# Nanobody replacements against a bacterial integrase SAM-like domain protein

The target is a bacterial integrase SAM-like N-terminal domain-containing protein.

Target sequence: MNNLTDREINEAKKRTKYIYPDNISHEHNDCIKIAYEWLDAQKKNKSQTTKRFMLKHYIQEWSGKYISTSDVEVAATLHPEINGQYPFYNISSRLTEPSVSRLENIGEPEHSNTNRNKHKSEIYKLHE

Starting nanobody, numbered sequentially: QVQLVESGGGLVQAGGSLRLSCAASGLTISTAEVGWFRQAPGKEREFVAAIGGIDTTYYADSVKGRFTISRDNSKNTQYLQMNSLKPEDTAVYYCAAEVFGSESSGKDKYYWGQGTQVTVSS

Co-folded model of the target and the binder:
Amino acid sequence: MNNLTDREINEAKKRTKYIYPDNISHEHNDCIKIAYEWLDAQKKNKSQTTKRFMLKHYIQEWSGKYISTSDVEVAATLHPEINGQYPFYNISSRLTEPSVSRLENIGEPEHSNTNRNKHKSEIYKLHE
Amino acid sequence: QVQLVESGGGLVQAGGSLRLSCAASGLTISTAEVGWFRQAPGKEREFVAAIGGIDTTYYADSVKGRFTISRDNSKNTQYLQMNSLKPEDTAVYYCAAEVFGSESSGKDKYYWGQGTQVTVSS
């Protein structure tokens, strides 16, 4: 998978169809990169799920960093295999826990061990 | 109808403190992710702090150690305690709440207050 550049991310923000178009919120492009890596780890289906996942919360807990819904939406727009609209994407309900190695080169992680303490591997059926 | 009403902003000297309040009506903050964002002139709105439904807190690096987010569920109000304020903290501060849909409601909702000005003089 190609590393995302700030240019690619900033262009994706312009074409993203946000579910909250008057309330878009992005702290840093690294948050979008984190969301992208979580989404990339998931198996892709041919059709969108009808299950409501707590996507931003799963990604926040896995990474230990605040991730907005807007961040996930841009990441989904960037991903070539993902279709749908938050939170209903074409990802498997059998979630894959991403390896933490996916985070190694996304900025210096500001670790809050408290934030990672809420990470629950049991929501995942598969593990990288 | 959901309303978020901020209060507690104002003018303060560097090194001082302010406490922002955000009173919510039409939603229950104990089941929402609530937080604060800020926007300085000529800049994009940026994340400051958030507190989730199980009291997990998040802070932007620029405010960690100086700001504390909390909530009082009995008053349906969240707070941002801002200590050791710097001129760089000057911004309009917005209260926000994200309420996730259930199967029965079907939609996630994101609400913003009107904002309160914080000005930190040197």

All structures and outcomes here are computed predictions, not measurements.

## Mutant 1: Y110F

Carrying Y110F, the binder is predicted to interact more weakly than the parent sequence, which stays unchanged. Its CDR3 Tyr110 only grazes the target's Tyr20, Asn23 and Tyr66. Without the hydroxyl, no reliable pose emerges, which such light contacts do not explain.

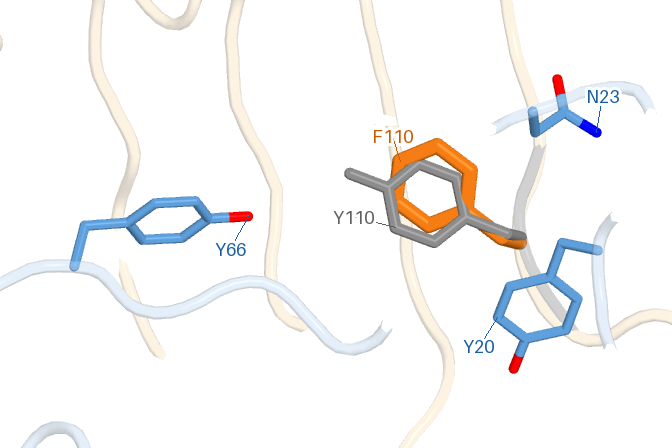
Y110F overlaid on the parent pose near Tyr20, Asn23 and Tyr66, with the old side chain gray, the new one orange and target residues blue. The close-ups each come from a single predicted structure, whose polar contacts are dashed; some don't hold up in repeat predictions, and the text doesn't count them.

## Mutant 2: E98Y

If E98Y is made, binding is expected to worsen. In CDR3, Glu98 forms a salt bridge with target Lys56 and a hydrogen bond to Thr69. The mutant has no dependable placement, perhaps because a bulky, neutral ring cannot stand in for the carboxylate.

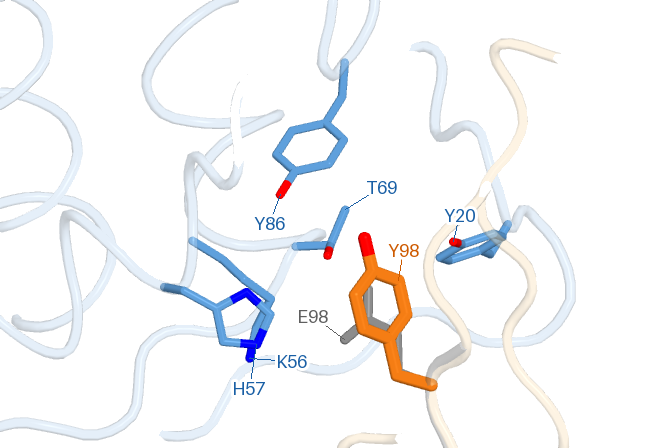
E98Y overlaid on the parent pose near target Tyr20, Lys56 and Thr69.

## Mutant 3: Y58H

With Y58H installed, the model predicts an inferior binder. Tyr58 of CDR2 lies against the target's Gln60, Lys65, Tyr66 and Asn115. Histidine leaves the docking uncertain, and I suspect it is too small and polar to cover that patch.

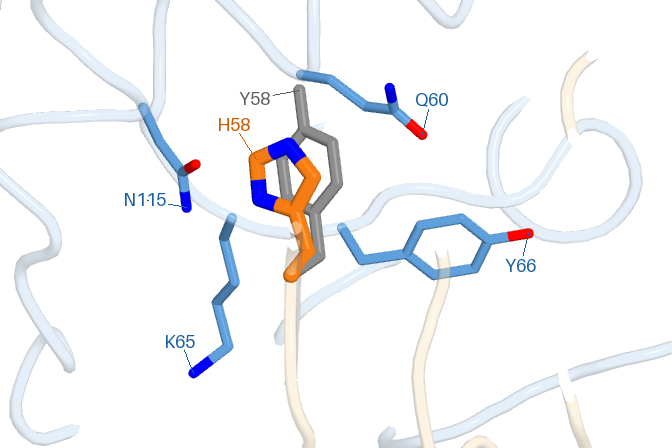
Y58H overlaid on the parent pose near target Gln60, Lys65, Tyr66 and Asn115.

## Mutant 4: E98V

E98V probably makes a worse binder, by prediction, and gives no convincing pose. Valine can neither pair with target Lys56 nor hydrogen-bond to Thr69. Since small and large replacements both fare badly, the missing polar group looks a likelier cause than size.

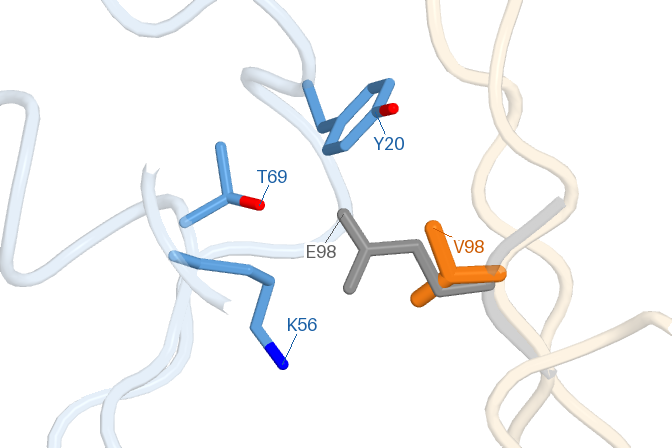
E98V overlaid on the parent pose near target Tyr20, Lys56 and Thr69.

## Mutant 5: Y110N

Carrying Y110N, the binder makes a weaker computed interaction than the parent sequence. A small amide replaces the ring that brushed target Tyr20, Asn23 and Tyr66, and the pose becomes unreliable. Again, those marginal contacts offer little explanation.

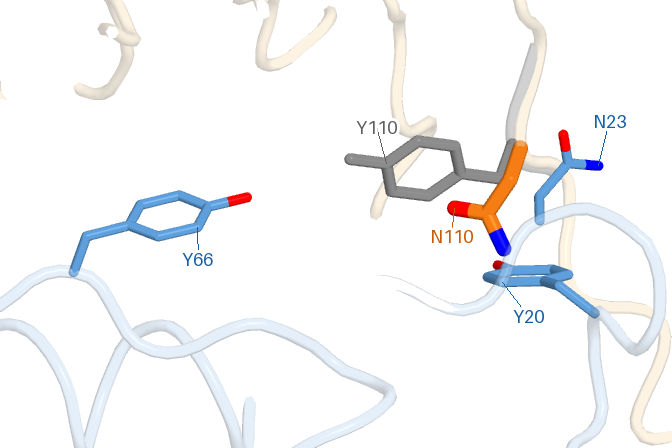
Y110N overlaid on the parent pose near target Tyr20, Asn23 and Tyr66.

## Mutant 6: E33D

If E33D is made, the binder is predicted to bind less well. Glu33 in CDR1 forms a salt bridge with Lys56 and a hydrogen bond to Gln60, both helical target residues. Aspartate keeps the charge but is one methylene shorter, and the mutant cannot be placed with confidence, suggesting that reach matters.

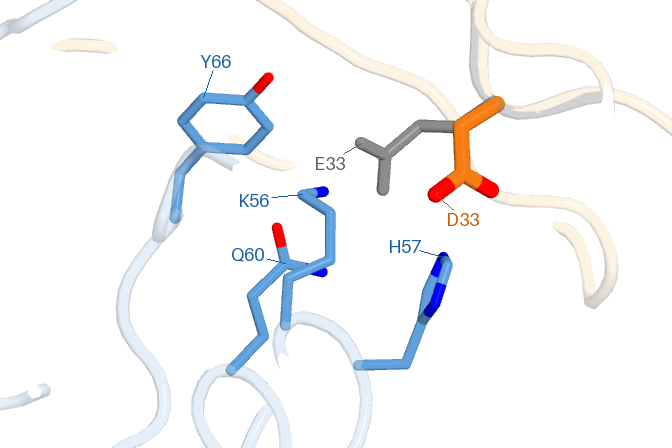
E33D overlaid on the parent pose near target Lys56 and Gln60.

## Mutant 7: E33W

With E33W installed, we should expect an inferior binder, and its orientation is unresolved. Tryptophan has length but no negative charge for target Lys56, and its bulk may fit poorly beside Gln60.

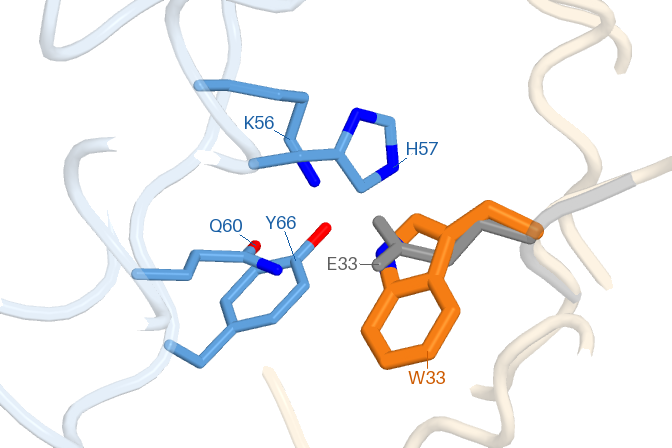
E33W overlaid on the parent pose near target Lys56, His57 and Gln60.

## Mutant 8: E33W, I54L, T57M and G106R

Together, E33W, I54L, T57M and G106R give what is probably a worse binder in the model, with no trustworthy pose. In the parent's CDR2, Ile54 rests on target Lys118 and Thr57 skims Asn115, while the backbone of CDR3 Gly106 hydrogen-bonds to Arg52. E33W, which removes the salt bridge to Lys56, is unfavorable alone, so the other replacements cannot be judged.

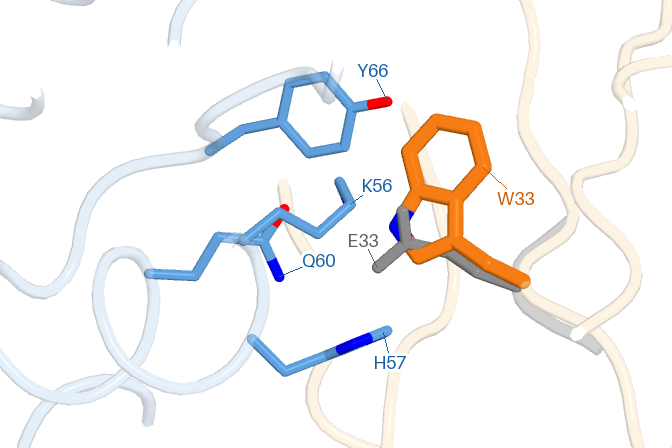
E33W from this mutant overlaid on the parent pose near target Lys56, His57 and Gln60.

## Mutant 9: G106D

Carrying G106D, the binder has a weaker predicted interaction than the parent sequence and no settled pose. An acid near target Arg52 sounds attractive, but Gly106 bonds to that residue through its backbone. Any side chain may crowd the site or disfavor the loop shape that glycine allows.

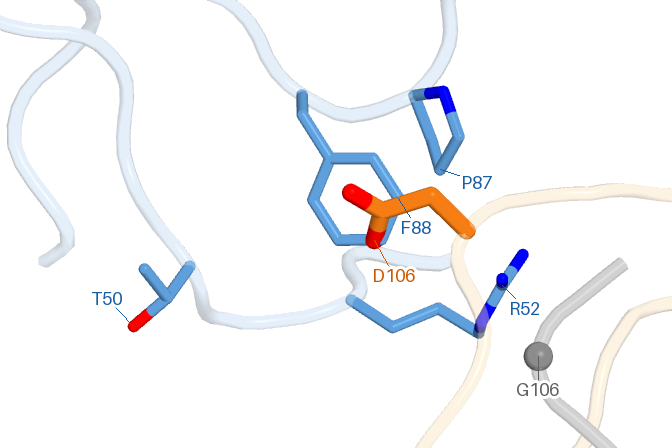
G106D overlaid on the parent pose near target Thr50, Arg52 and Phe88.

## Mutant 10: K107L

If K107L is made, predicted binding becomes far worse. Lys107 in CDR3 makes only glancing contact with target Arg52, and the leucine mutant cannot be docked reliably. The contacts do not account for so large a loss.

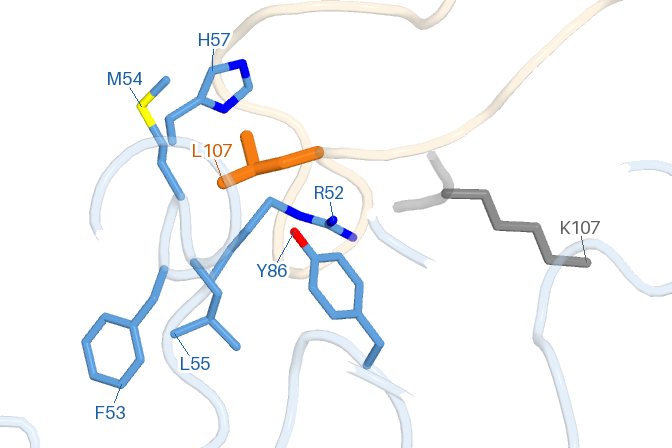
K107L overlaid on the parent pose near target Arg52, Met54 and His57.

## Mutant 11: E33Y

With E33Y installed, the binder is again modelled as inferior, its placement in doubt. Tyrosine can hydrogen-bond but cannot replace the salt bridge to target Lys56. Taken with aspartate and tryptophan, this suggests the position needs both glutamate's charge and its length.

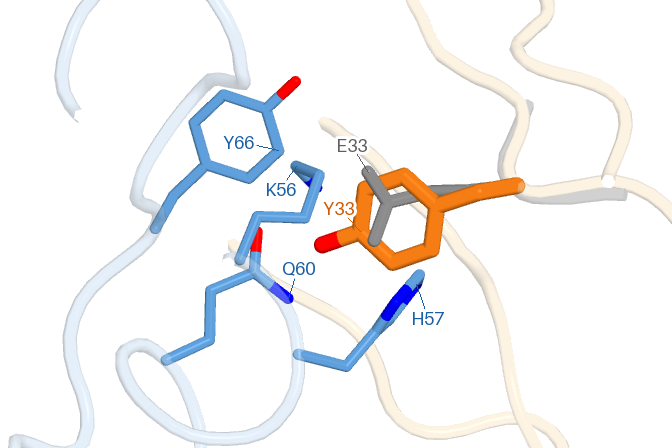
E33Y overlaid on the parent pose near target Lys56, His57 and Gln60.

## Mutant 12: T31E

T31E is predicted to make a far better binder, and this mutant becomes the parent sequence. Neither threonine nor glutamate at this CDR1 position touches the target steadily, so the effect is presumably indirect.

Elsewhere, binder Lys64 gains packing against target His111, and Tyr110 a hydrogen bond to Thr69. The binder's Phe37, Phe47 and Ile54 lose their packing against Tyr66, Glu27 and Lys118, respectively. These exchanges do not clearly explain the gain.

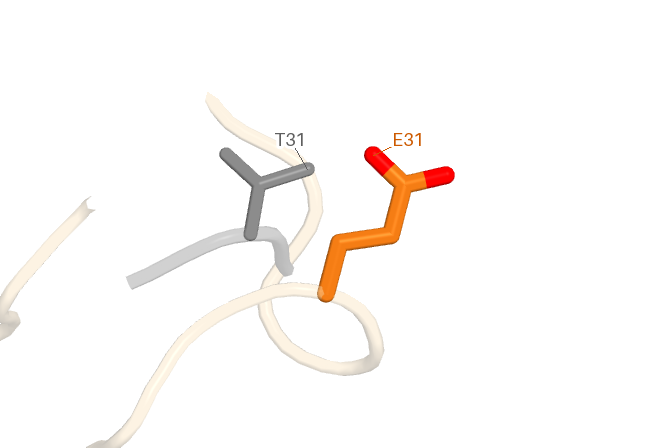
T31E, with no target residue close enough to be drawn.

## Mutant 13: G52W

Carrying G52W, the binder forms a stronger predicted interaction than the parent sequence and takes its place. Gly52 in CDR2 has no lasting target contact, whereas tryptophan lies against Met54 and His57. The indole plausibly fills vacant space, and its broad face suits both a methionine and an imidazole ring.

Binder Thr56 also gains packing against target Lys118, and Glu98 now touches and hydrogen-bonds to Tyr20. The newly acquired Lys64 and Tyr110 contacts disappear, as does packing between binder Glu33 and target His57.

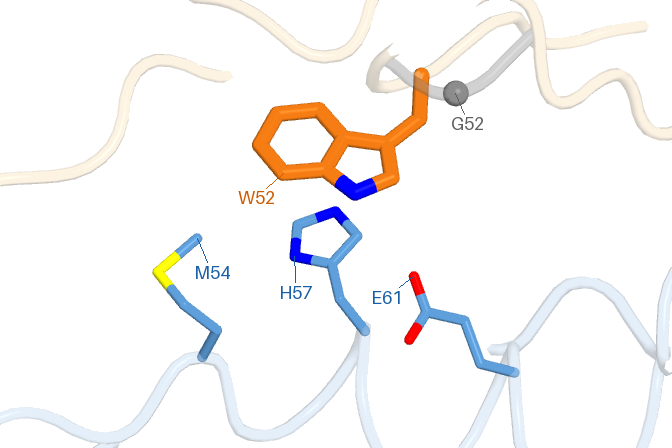
G52W beside target Met54, His57 and Glu61.

## Mutant 14: E98L

If E98L is made, the binder is expected to bind far worse. In this parent, Glu98 hydrogen-bonds to target Tyr20 and Thr69 and leans on the Tyr20 side chain. Leucine merely packs against Lys56. The pose shifts, and binder Phe100 and Asp108 lose their packing against Lys56 and Tyr20, respectively. All the replacements here point to the carboxylate as a polar anchor.

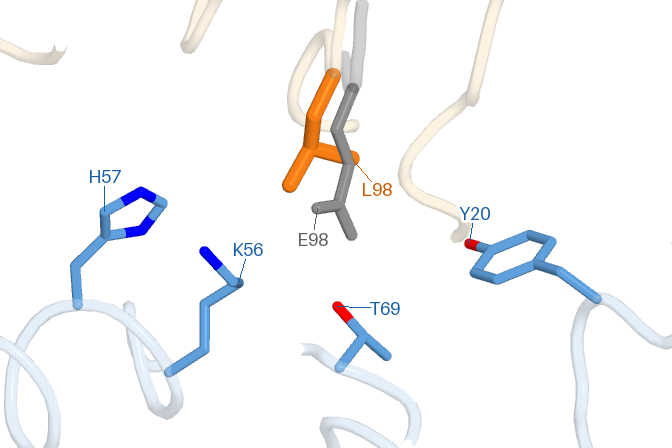
E98L among target Tyr20, Lys56, His57 and Thr69.

## Mutant 15: Y59T

With Y59T installed, the prediction is for a roughly equivalent binder, and the replacement is not kept. Neither side chain at this CDR2 position engages the target consistently, which may explain the tolerance. Framework Trp112 gains contact with target Asn23, without evident benefit.

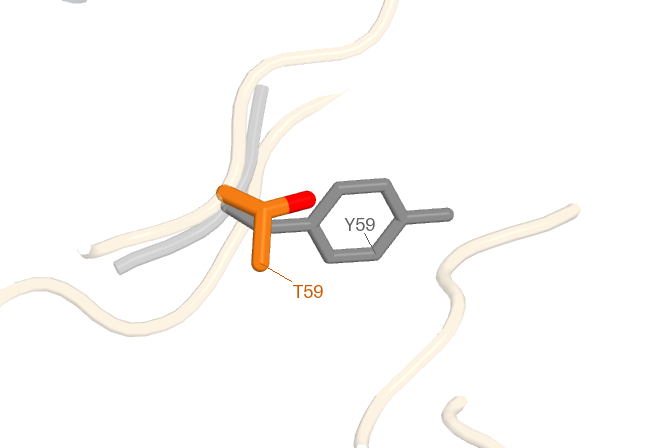
Y59T, with no target residue close enough to be drawn.

## Mutant 16: I54A, F100Y, K109Y and Y110F

Combining I54A, F100Y, K109Y and Y110F yields a better predicted binder, and all are retained. Ala54 gives up isoleucine's faint contact with target Lys118. In CDR3, Phe100 packs against target Met54, Lys56 and His57; Tyr100 keeps Met54 and His57 and adds a hydrogen bond to the latter. Tyr109, like the lysine before it, just brushes target Tyr20, and Phe110 preserves tyrosine's packing against Tyr20 and Asn23.

The new hydrogen bond is a tempting explanation, but no replacement can be credited individually. Y110F was unfavorable alone in the starting sequence, so its cost is either context-dependent or outweighed here.

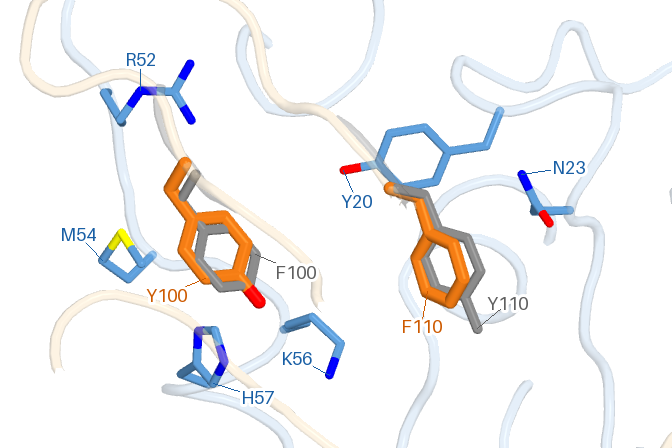
F100Y and Y110F with target Tyr20, Asn23, Met54 and His57.

## What this target wants from a binder

The best design overall is mutant 16, carrying T31E, G52W, I54A, F100Y, K109Y and Y110F. It is predicted to bind far better than the start, with a confidently modelled interface.

Final sequence: QVQLVESGGGLVQAGGSLRLSCAASGLTISEAEVGWFRQAPGKEREFVAAIWGADTTYYADSVKGRFTISRDNSKNTQYLQMNSLKPEDTAVYYCAAEVYGSESSGKDYFYWGQGTQVTVSS

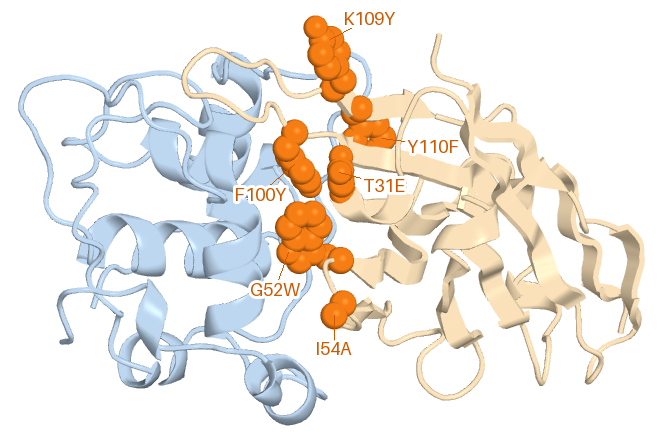
The final complex, with the target pale blue, the binder pale orange and side chains that differ from the start as orange spheres.

The predictions favor glutamate at binder positions 33 and 98. Glu33 pairs with target Lys56 and hydrogen-bonds to His57 and Gln60, while Glu98 bonds to Tyr20 and Thr69. Binder Asp108 and Asp55 add salt bridges to Arg52 and Lys118, though neither was varied.

Around these acids, the models favor aromatic rings: the binder's Trp52 and Tyr100 against target Met54 and His57, Tyr58 across Gln60, Gly64, Lys65 and Tyr66, Phe47 against Glu27 and Tyr66, and Phe110 against Tyr20 and Asn23. The backbones of binder Gly101 and Gly106 hold target Arg52. Glu31 and Lys107 are also favored, for reasons the contacts leave open.

The predictions argue against shortening Glu33, neutralizing either anchoring glutamate, shrinking Tyr58 or giving Gly106 a side chain. Binder Asp61 remains close to the like-charged target Glu110, a possible repulsion that is untested.